The target is a bacterial enzyme of the catechol 2,3-dioxygenase-like lactoylglutathione lyase family, possibly just one domain of it.

Target sequence: MPLDHIVTFLLTQNPDAATRFYRDMLGFTFVRDDGFALVFDLHGTPLRIGKVPSHTPAQNTVLGWEVSDMKAVVAELSAKGVAFERYPNMGQDEQGICTFPTGDKVAWFKDPDGNVLSLSQHAAV

The binder is a nanobody with this starting sequence: QVQLQESGGGLVQAGGSLRLSCAASGSSVSSSFMTWYRQAPGKQREWVATMNFGGRIAYASSVEGRFTLSRDNAKNTVYLQMNSLKPEDTAVYYCNLFTEPQQYWGQGTQVTVSS

Here is the predicted structure of the unmutated complex.
């Protein structure tokens, strides 16, 4: 299949806040504003955040990252002002980290537009 | 819409076996964390077993060696094989599907183990 490279997509109704979040808070490279979208480079994967007048975010995770040290990443993002989401009956610790009985860890947060984002640390096999 | 349908509960004598089923629609069991919980009258809900999306399974110590969690991806169904049942296993058993960050619950199936 000649589907050579993946491109990721989100929406924003607040482009300035989205830029500060992805560039300054998360540390991704801002590539350009092409008039329709903010373009970021996520360590070799493009992210296009389409500019729209209003946005109703999905309730599910729409973009996520695998991490090798969940506690450290959550602590760093919290120190920068990221508020990690809490959900009923998820067994989350004080940092908002959910650890499943299998050893898998997940934590959730939102961007300024309410897009749900996640961090995952998979258990060793 | 994600929906879960449990089945296979019933009345069984101690030492007997039952197989519970949880059929899912609207989401894939193979891309989800699948968990069984149980709740006896007047008690808190208790975790029984979890399978992650990669097929790794963890069991509660009270059921390990007696219960086996499995899945059939073609039928989009998970199973809980319950052997050597004890009166203490009497509870409503609930299936849970987790597909980040959403959880979905079945309505439950009653298991009653007579002494």
């Amino acid at each position: 299949m000649p589907l050579d490279h993946i491109v990721t997509f989100l929406l924003t109704q607040n482009p300035d806040a989205a830029t500060r979040f992805y560039r300054d808070m998360l540390g991704f490279t801002f590539v350009r504003d092409d008039g329709f979208a903010l373009v970021f480079d996520l360590h070799g994967t493009p992210l296009r955040i389409g500019k729209v007048p209003s946005h109703t975010p999905a309730q599910n995770t729409v973009l996520g990252w695998e991490v090798s040290d969940m506690k450290a990443v959550v602590a760093e993002l919290s120190a920068k002002g990221v508020a990690f989401e809490r959900y009923p009956n998820m067994g989350q610790d004080e940092q908002g980290i959910c650890t499943f009985p299998t050893g898998d860890k997940v934590a959730w947060f939102k961007d300024p537009d309410g897009n749900v984002l996640s961090l995952s640390q998979h258990a060793a096999v | 819409q994600v929906q879960l349908q449990e089945s296979g509960g019933g009345l069984v004598q101690a030492g007997g076996s039952l197989r519970l089923s949880c059929a899912a629609s609207g989401s894939s069991v193979s891309s989800s964390f699948m968990t069984w919980y149980r709740q006896a009258p007047g008690k808190q809900r208790e975790w029984v077993a979890t399978m992650n999306f990669g097929g790794r399974i963890a069991y509660a110590s009270s059921v390990e060696g007696r219960f086996t969690l499995s899945r059939d991806n073609a039928k989009n169904t998970v199973y809980l094989q319950m052997n050597s049942l004890k009166p203490e296993d009497t509870a409503v058993y609930y299936c849970n599907l987790f597909t980040e960050p959403q959880q979905y619950w079945g309505q439950g199936t009653q298991v009653t183990v007579s002494s």

The site combines target strand residues, including F100, D104 and W108, with loops carrying Q59 to T61, Y87 to M90, P101 and T102. Numbering runs sequentially along each chain, without an antibody scheme. All structures here are computed, as is every verdict on whether binding rises, falls or holds; nothing is measured. Each mutant is made from and compared with the template, the best design so far.

## N52S and F98Y

Q: Binder N52, in CDR2, packs against target T102 and hydrogen-bonds to D104. Binder F98, in CDR3, rests on target M90, F100 and W108. What happens with N52S and F98Y together?

A: Predicted binding is reduced, and the mutant has no reliable pose. Serine may fall short of D104, or tyrosine's hydroxyl may suit the nonpolar patch poorly; the pair cannot tell us which.

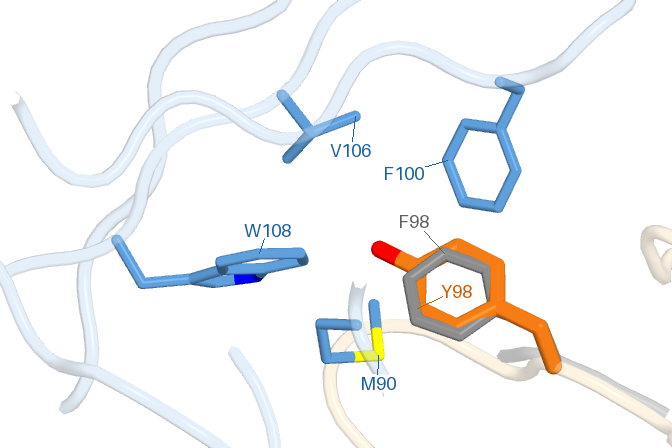
F98Y beside target M90, F100, V106 and W108, with the old side chain gray, the new one orange and target residues blue. Here and below, any dashes link polar atoms that lie close in one sampled model; the text counts only contacts that most of the models share.

## F33Y

Q: Binder F33, in CDR1, lies against target F100 and D104. What does the added hydroxyl of F33Y do?

A: It reduces predicted binding. The complex is too uncertain for its contacts to explain why.

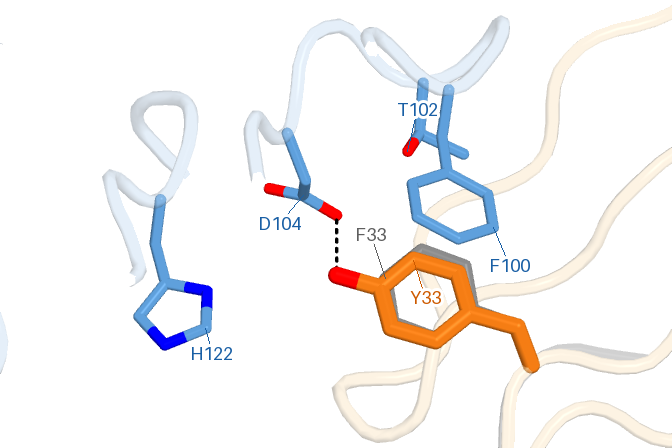
F33Y with target F100, T102, D104 and H122.

## N52L

Q: N52L puts a similarly sized, nonpolar side chain where the binder's asparagine meets target T102 and D104. Is size enough?

A: Predicted binding is reduced, with no dependable pose. Leucine cannot hydrogen-bond to D104, which probably matters.

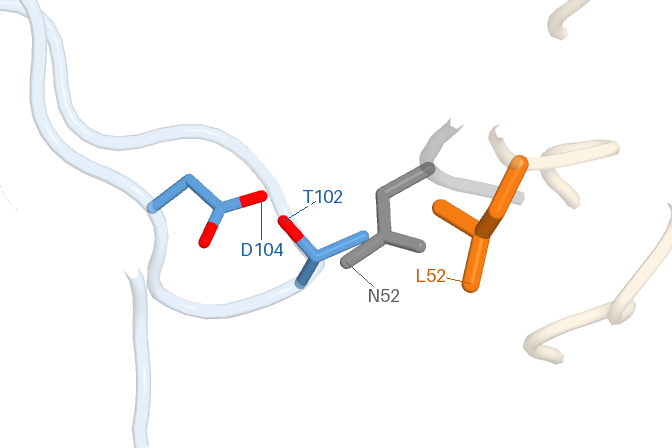
N52L with target T102 and D104.

## F98L

Q: F98L replaces the binder ring touching target M90, F100 and W108 with a smaller hydrophobic group. How does it fare?

A: Predicted binding is improved, and this mutant becomes the template. L98 keeps M90 and F100 but leaves W108, while binder E100 loses its packing on target T61 and its hydrogen bond to S118. These losses do not explain the gain, though leucine may fit the patch more easily.

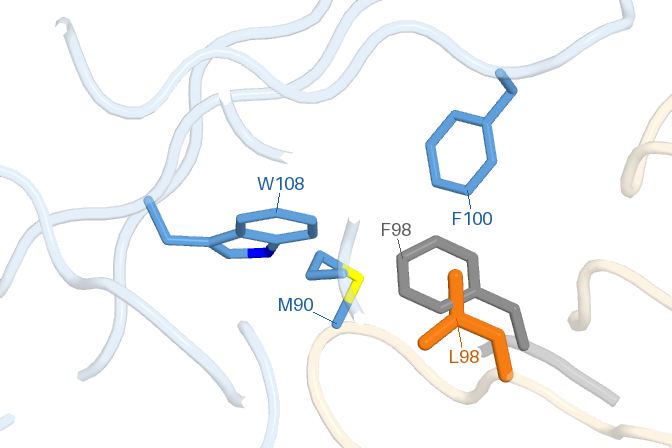
F98L with target M90, F100 and W108.

## N52K

Q: Binder N52 still touches target T102 and bonds to the acidic D104. What does a positive charge, N52K, bring?

A: Predicted binding is greatly reduced, and no trustworthy pose emerges. Despite the complementary charge, lysine may be too long for a spot that seems to need a compact, precisely placed polar group.

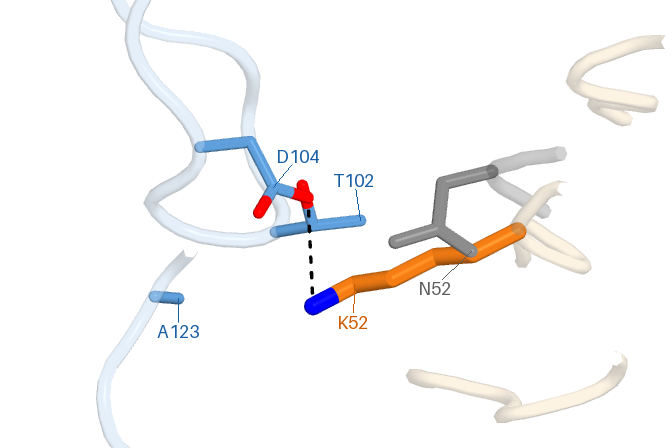
N52K with target T102, D104 and A123.

## E100I and P101S

Q: In CDR3, binder E100 pairs backbone to backbone with target T61 and packs on V106 and W108. Binder P101 nestles among target N60, Y87, W108 and V116. What follows from E100I with P101S?

A: The pair sharply reduces predicted binding and leaves the pose unresolved. Branched isoleucine may disturb the backbone pairing, and serine gives up proline's rigidity and nonpolar surface. Either could be responsible.

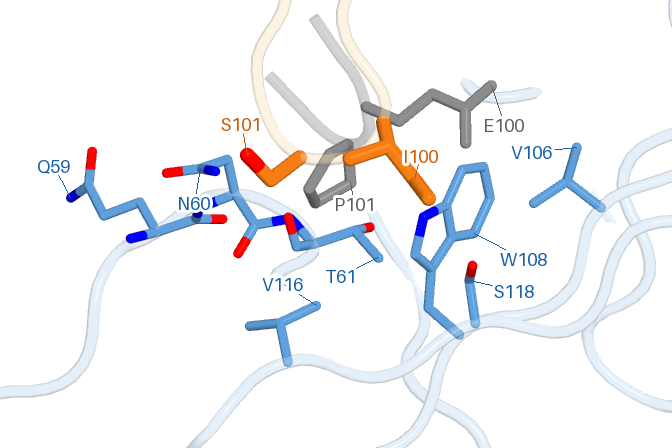
E100I and P101S, laid onto the template's pose, with target N60, T61, V106, W108 and V116.

## F33Y and F53P

Q: Binder F33 contacts target F100 and D104, while binder F53, in CDR2, only grazes target H122. What if F33Y comes with F53P?

A: Predicted binding is improved, and both mutations enter the template. Y33 retains the packing and adds a hydrogen bond to D104. P53 has no lasting target contact, and binder R56 loses its bond to the target T102 backbone. Since F33Y alone reduced predicted binding earlier, tyrosine seems to depend on its surroundings, perhaps on P53 or the intervening F98L.

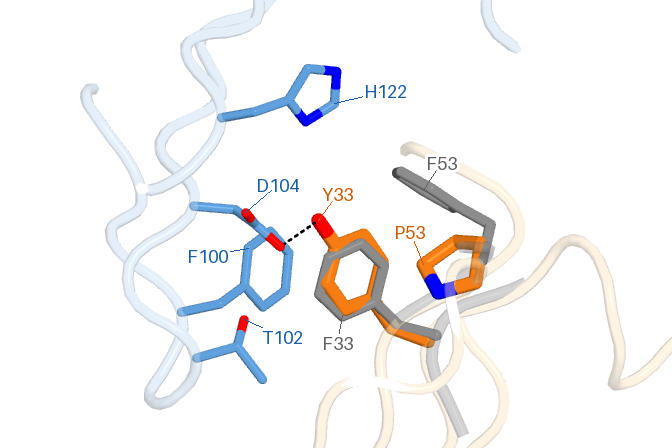
F33Y and F53P with target F100, T102, D104 and H122.

## P101V and Q103D

Q: Binder P101 sits against target N60, Y87, W108 and V116. Binder Q103, also in CDR3, packs on target M90 and hydrogen-bonds to the backbone of P88 and N89. How do P101V and Q103D fare together?

A: Predicted binding is greatly reduced, without a credible pose. Valine lacks proline's ring, and aspartate is shorter than glutamine and cannot donate hydrogen bonds to backbone carbonyls. The two effects cannot be separated.

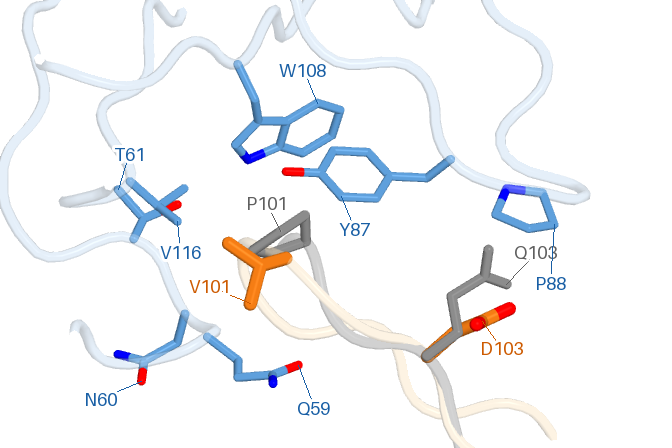
P101V and Q103D, laid onto the template's pose, with target N60, Y87, P88, W108 and V116.

## I57L

Q: Binder I57, in CDR2, brushes target T102. Does moving its branch point with I57L matter?

A: Predicted binding is essentially unchanged, so I57 stays. Leucine makes the same faint contact, suggesting that this side chain contributes little.

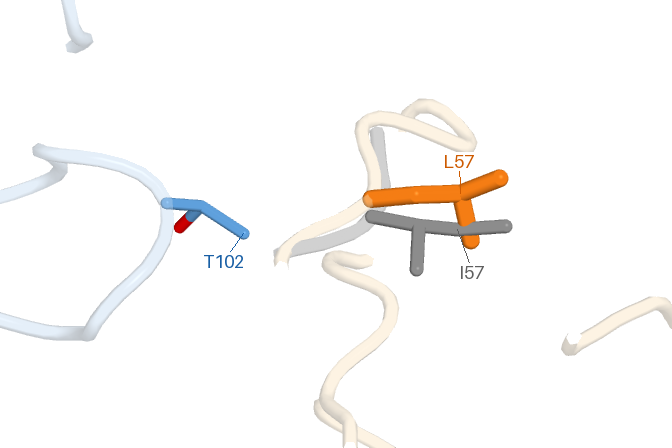
I57L with target T102.

## T99Q

Q: Binder T99, in CDR3, makes only glancing contact with target N60. What comes of the longer T99Q?

A: Predicted binding is improved, and Q99 joins the template. It too just skims N60, and binder E100 stops packing on target V106. The contacts offer no explanation; an effect on the loop's shape is possible.

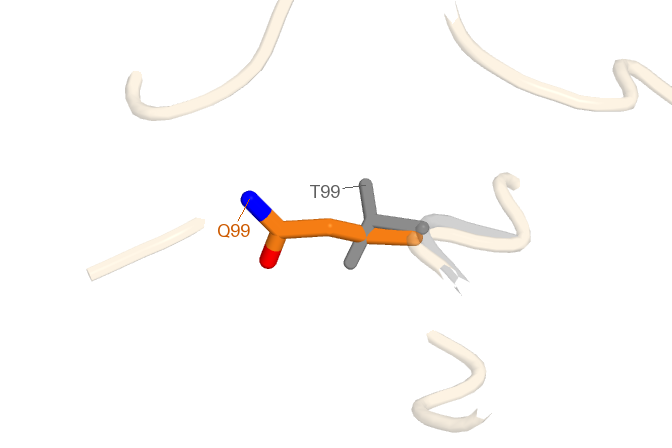
T99Q, with no target residue close enough to be drawn.

## S31T

Q: Binder S31, in CDR1, has no persistent target contact. What does the extra methyl of S31T change?

A: It leaves predicted binding about the same and is not kept. T31 also stays clear of the target, which probably explains the tolerance, although binder N52 loses its packing on target T102.

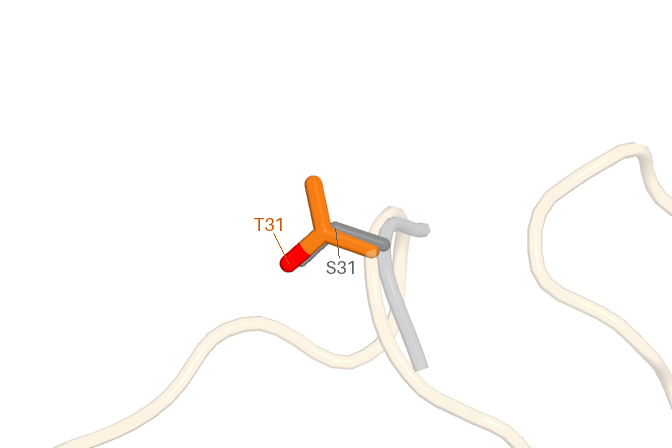
S31T, with no target residue near enough to appear.

## Y33K and E100D

Q: Binder Y33 packs on target F100 and D104 and bonds to the latter, while binder E100 bonds to target T61 through the backbone and leans on W108. What do Y33K and E100D do together?

A: They greatly reduce predicted binding, and the pose becomes uncertain. Lysine removes the ring that meets F100, and aspartate draws a negative charge closer to the backbone. Either or both may be at fault.

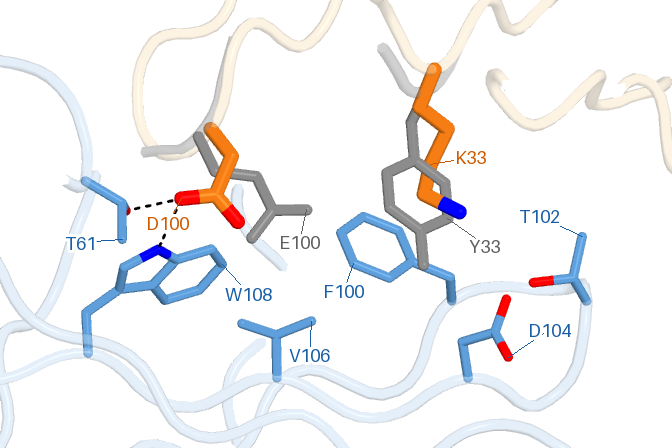
Y33K and E100D with target T61, F100, D104, V106 and W108.

## Y33D

Q: Y33D alone swaps the binder ring beside target F100 and D104 for a small acid. What is the result?

A: Predicted binding is again greatly reduced, with no settled pose. Aspartate probably both forfeits the aromatic packing and repels D104.

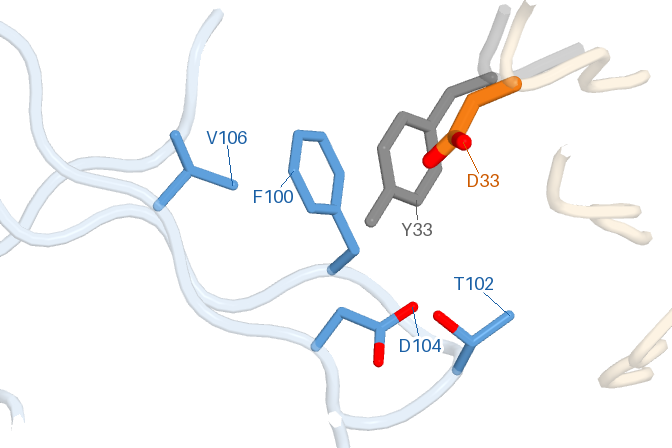
Y33D with target F100, T102, D104 and V106.

## E100V

Q: Binder E100 pairs with the backbone of target T61 and rests on W108. How does the hydrophobic E100V compare?

A: Predicted binding is reduced. V100 still touches W108 and keeps a backbone hydrogen bond to T61, but the backbone-to-backbone pairing is gone. Branching next to the main chain, as in isoleucine, may constrain the loop unfavorably.

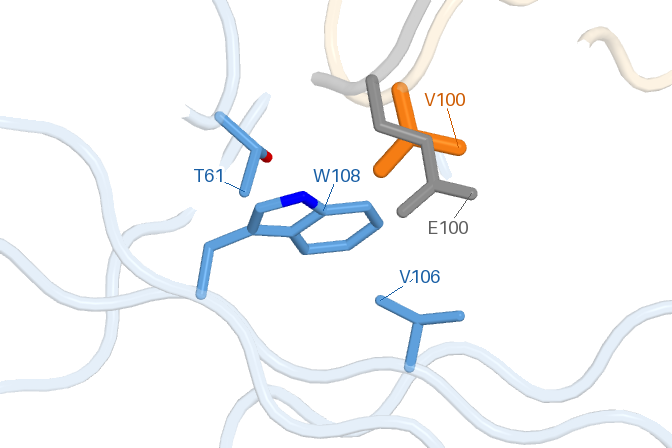
E100V with target T61, V106 and W108.

## E100G and Q102L

Q: Binder E100 meets target T61 and W108, and binder Q102, in CDR3, packs on target Q59 and bonds to its backbone. What happens with E100G and Q102L?

A: Predicted binding is improved, and both pass into the template. G100 only lightly touches N60, T61 and W108. L102 gives up the hydrogen bond but packs on Q59 and N60, while binder P101 loses target V116. Glycine may let the loop relax as leucine covers more surface, but neither is tested alone.

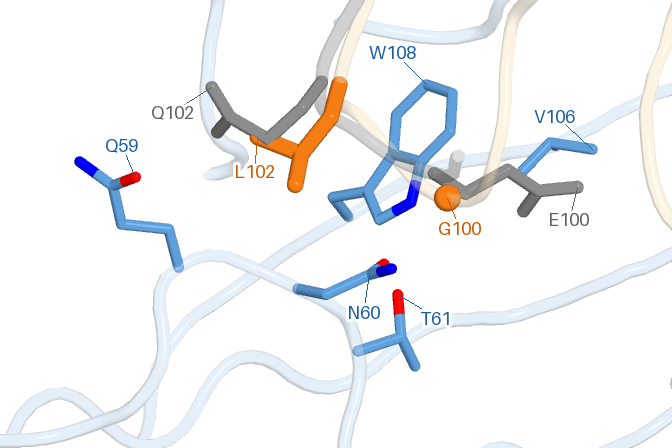
E100G and Q102L with target Q59, N60, T61, V106 and W108.

## Y33F and R56K

Q: Binder Y33 packs on target F100 and D104 and bonds to D104; binder R56, in CDR2, now just skirts target T102, D104 and A123. What is the effect of Y33F with R56K?

A: Predicted binding is about unchanged, so the template stands. F33 keeps the packing without the bond, while K56 packs on T102 and hydrogen-bonds to the backbone of target T102 and A124. These changes may offset each other, or the hydroxyl may matter little.

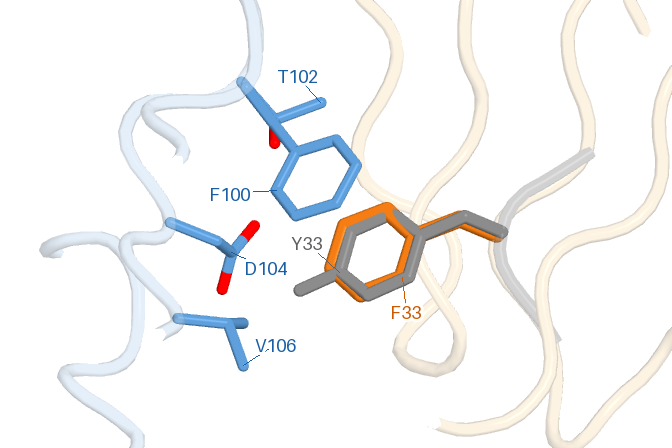
Y33F with target F100, T102, D104 and V106.

## A58M

Q: Binder A58, in CDR2, sits against target P101 and T102. What does the larger A58M do there?

A: It reduces predicted binding and is dropped. M58 touches the same residues, so its bulk gains no new partner and may crowd this target loop.

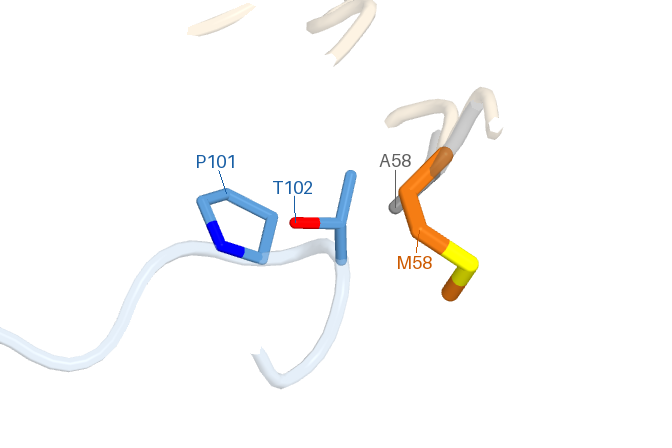
A58M with target P101 and T102.

## What the target asks of a binder

The best design carries F33Y, F53P, F98L, T99Q, E100G and Q102L. Its predicted binding is greatly improved over the start, and its interface is modelled with confidence.

Final sequence: QVQLQESGGGLVQAGGSLRLSCAASGSSVSSSYMTWYRQAPGKQREWVATMNPGGRIAYASSVEGRFTLSRDNAKNTVYLQMNSLKPEDTAVYYCNLLQGPLQYWGQGTQVTVSS

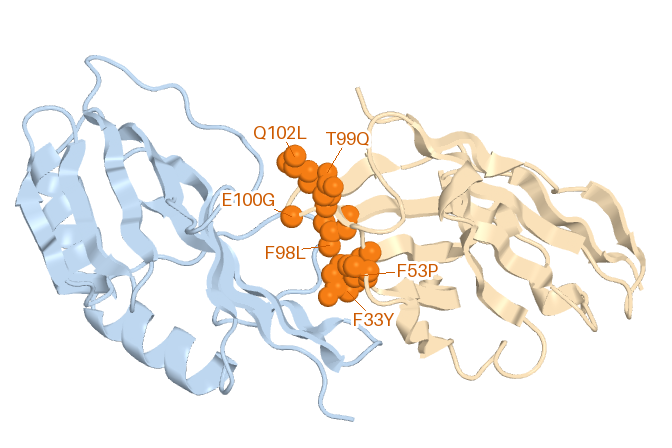
The final complex, target pale blue and binder pale orange, with side chains that differ from the start as orange spheres.

Around target F100 and D104, the predictions favor an aromatic ring at binder position 33 and asparagine at 52. Tyrosine at 33 can bond to D104, though its benefit depends on context. Target P101 is covered by binder W47, T50 and A58, and a small side chain is preferred at 58.

In CDR3, the predictions favor leucine at 98 against target M90 and F100, glutamine at 99, and glycine at 100 together with leucine at 102, which lies on target Q59 and N60. They also support keeping binder P101 against target N60, Y87 and W108, and binder Q103 bonded to the backbone of target P88 and N89, although these are changed only in paired mutants.

The changes to avoid, by these predictions, are a charge at binder position 33, replacement of N52, bulk at 58 and a beta-branched side chain at 100.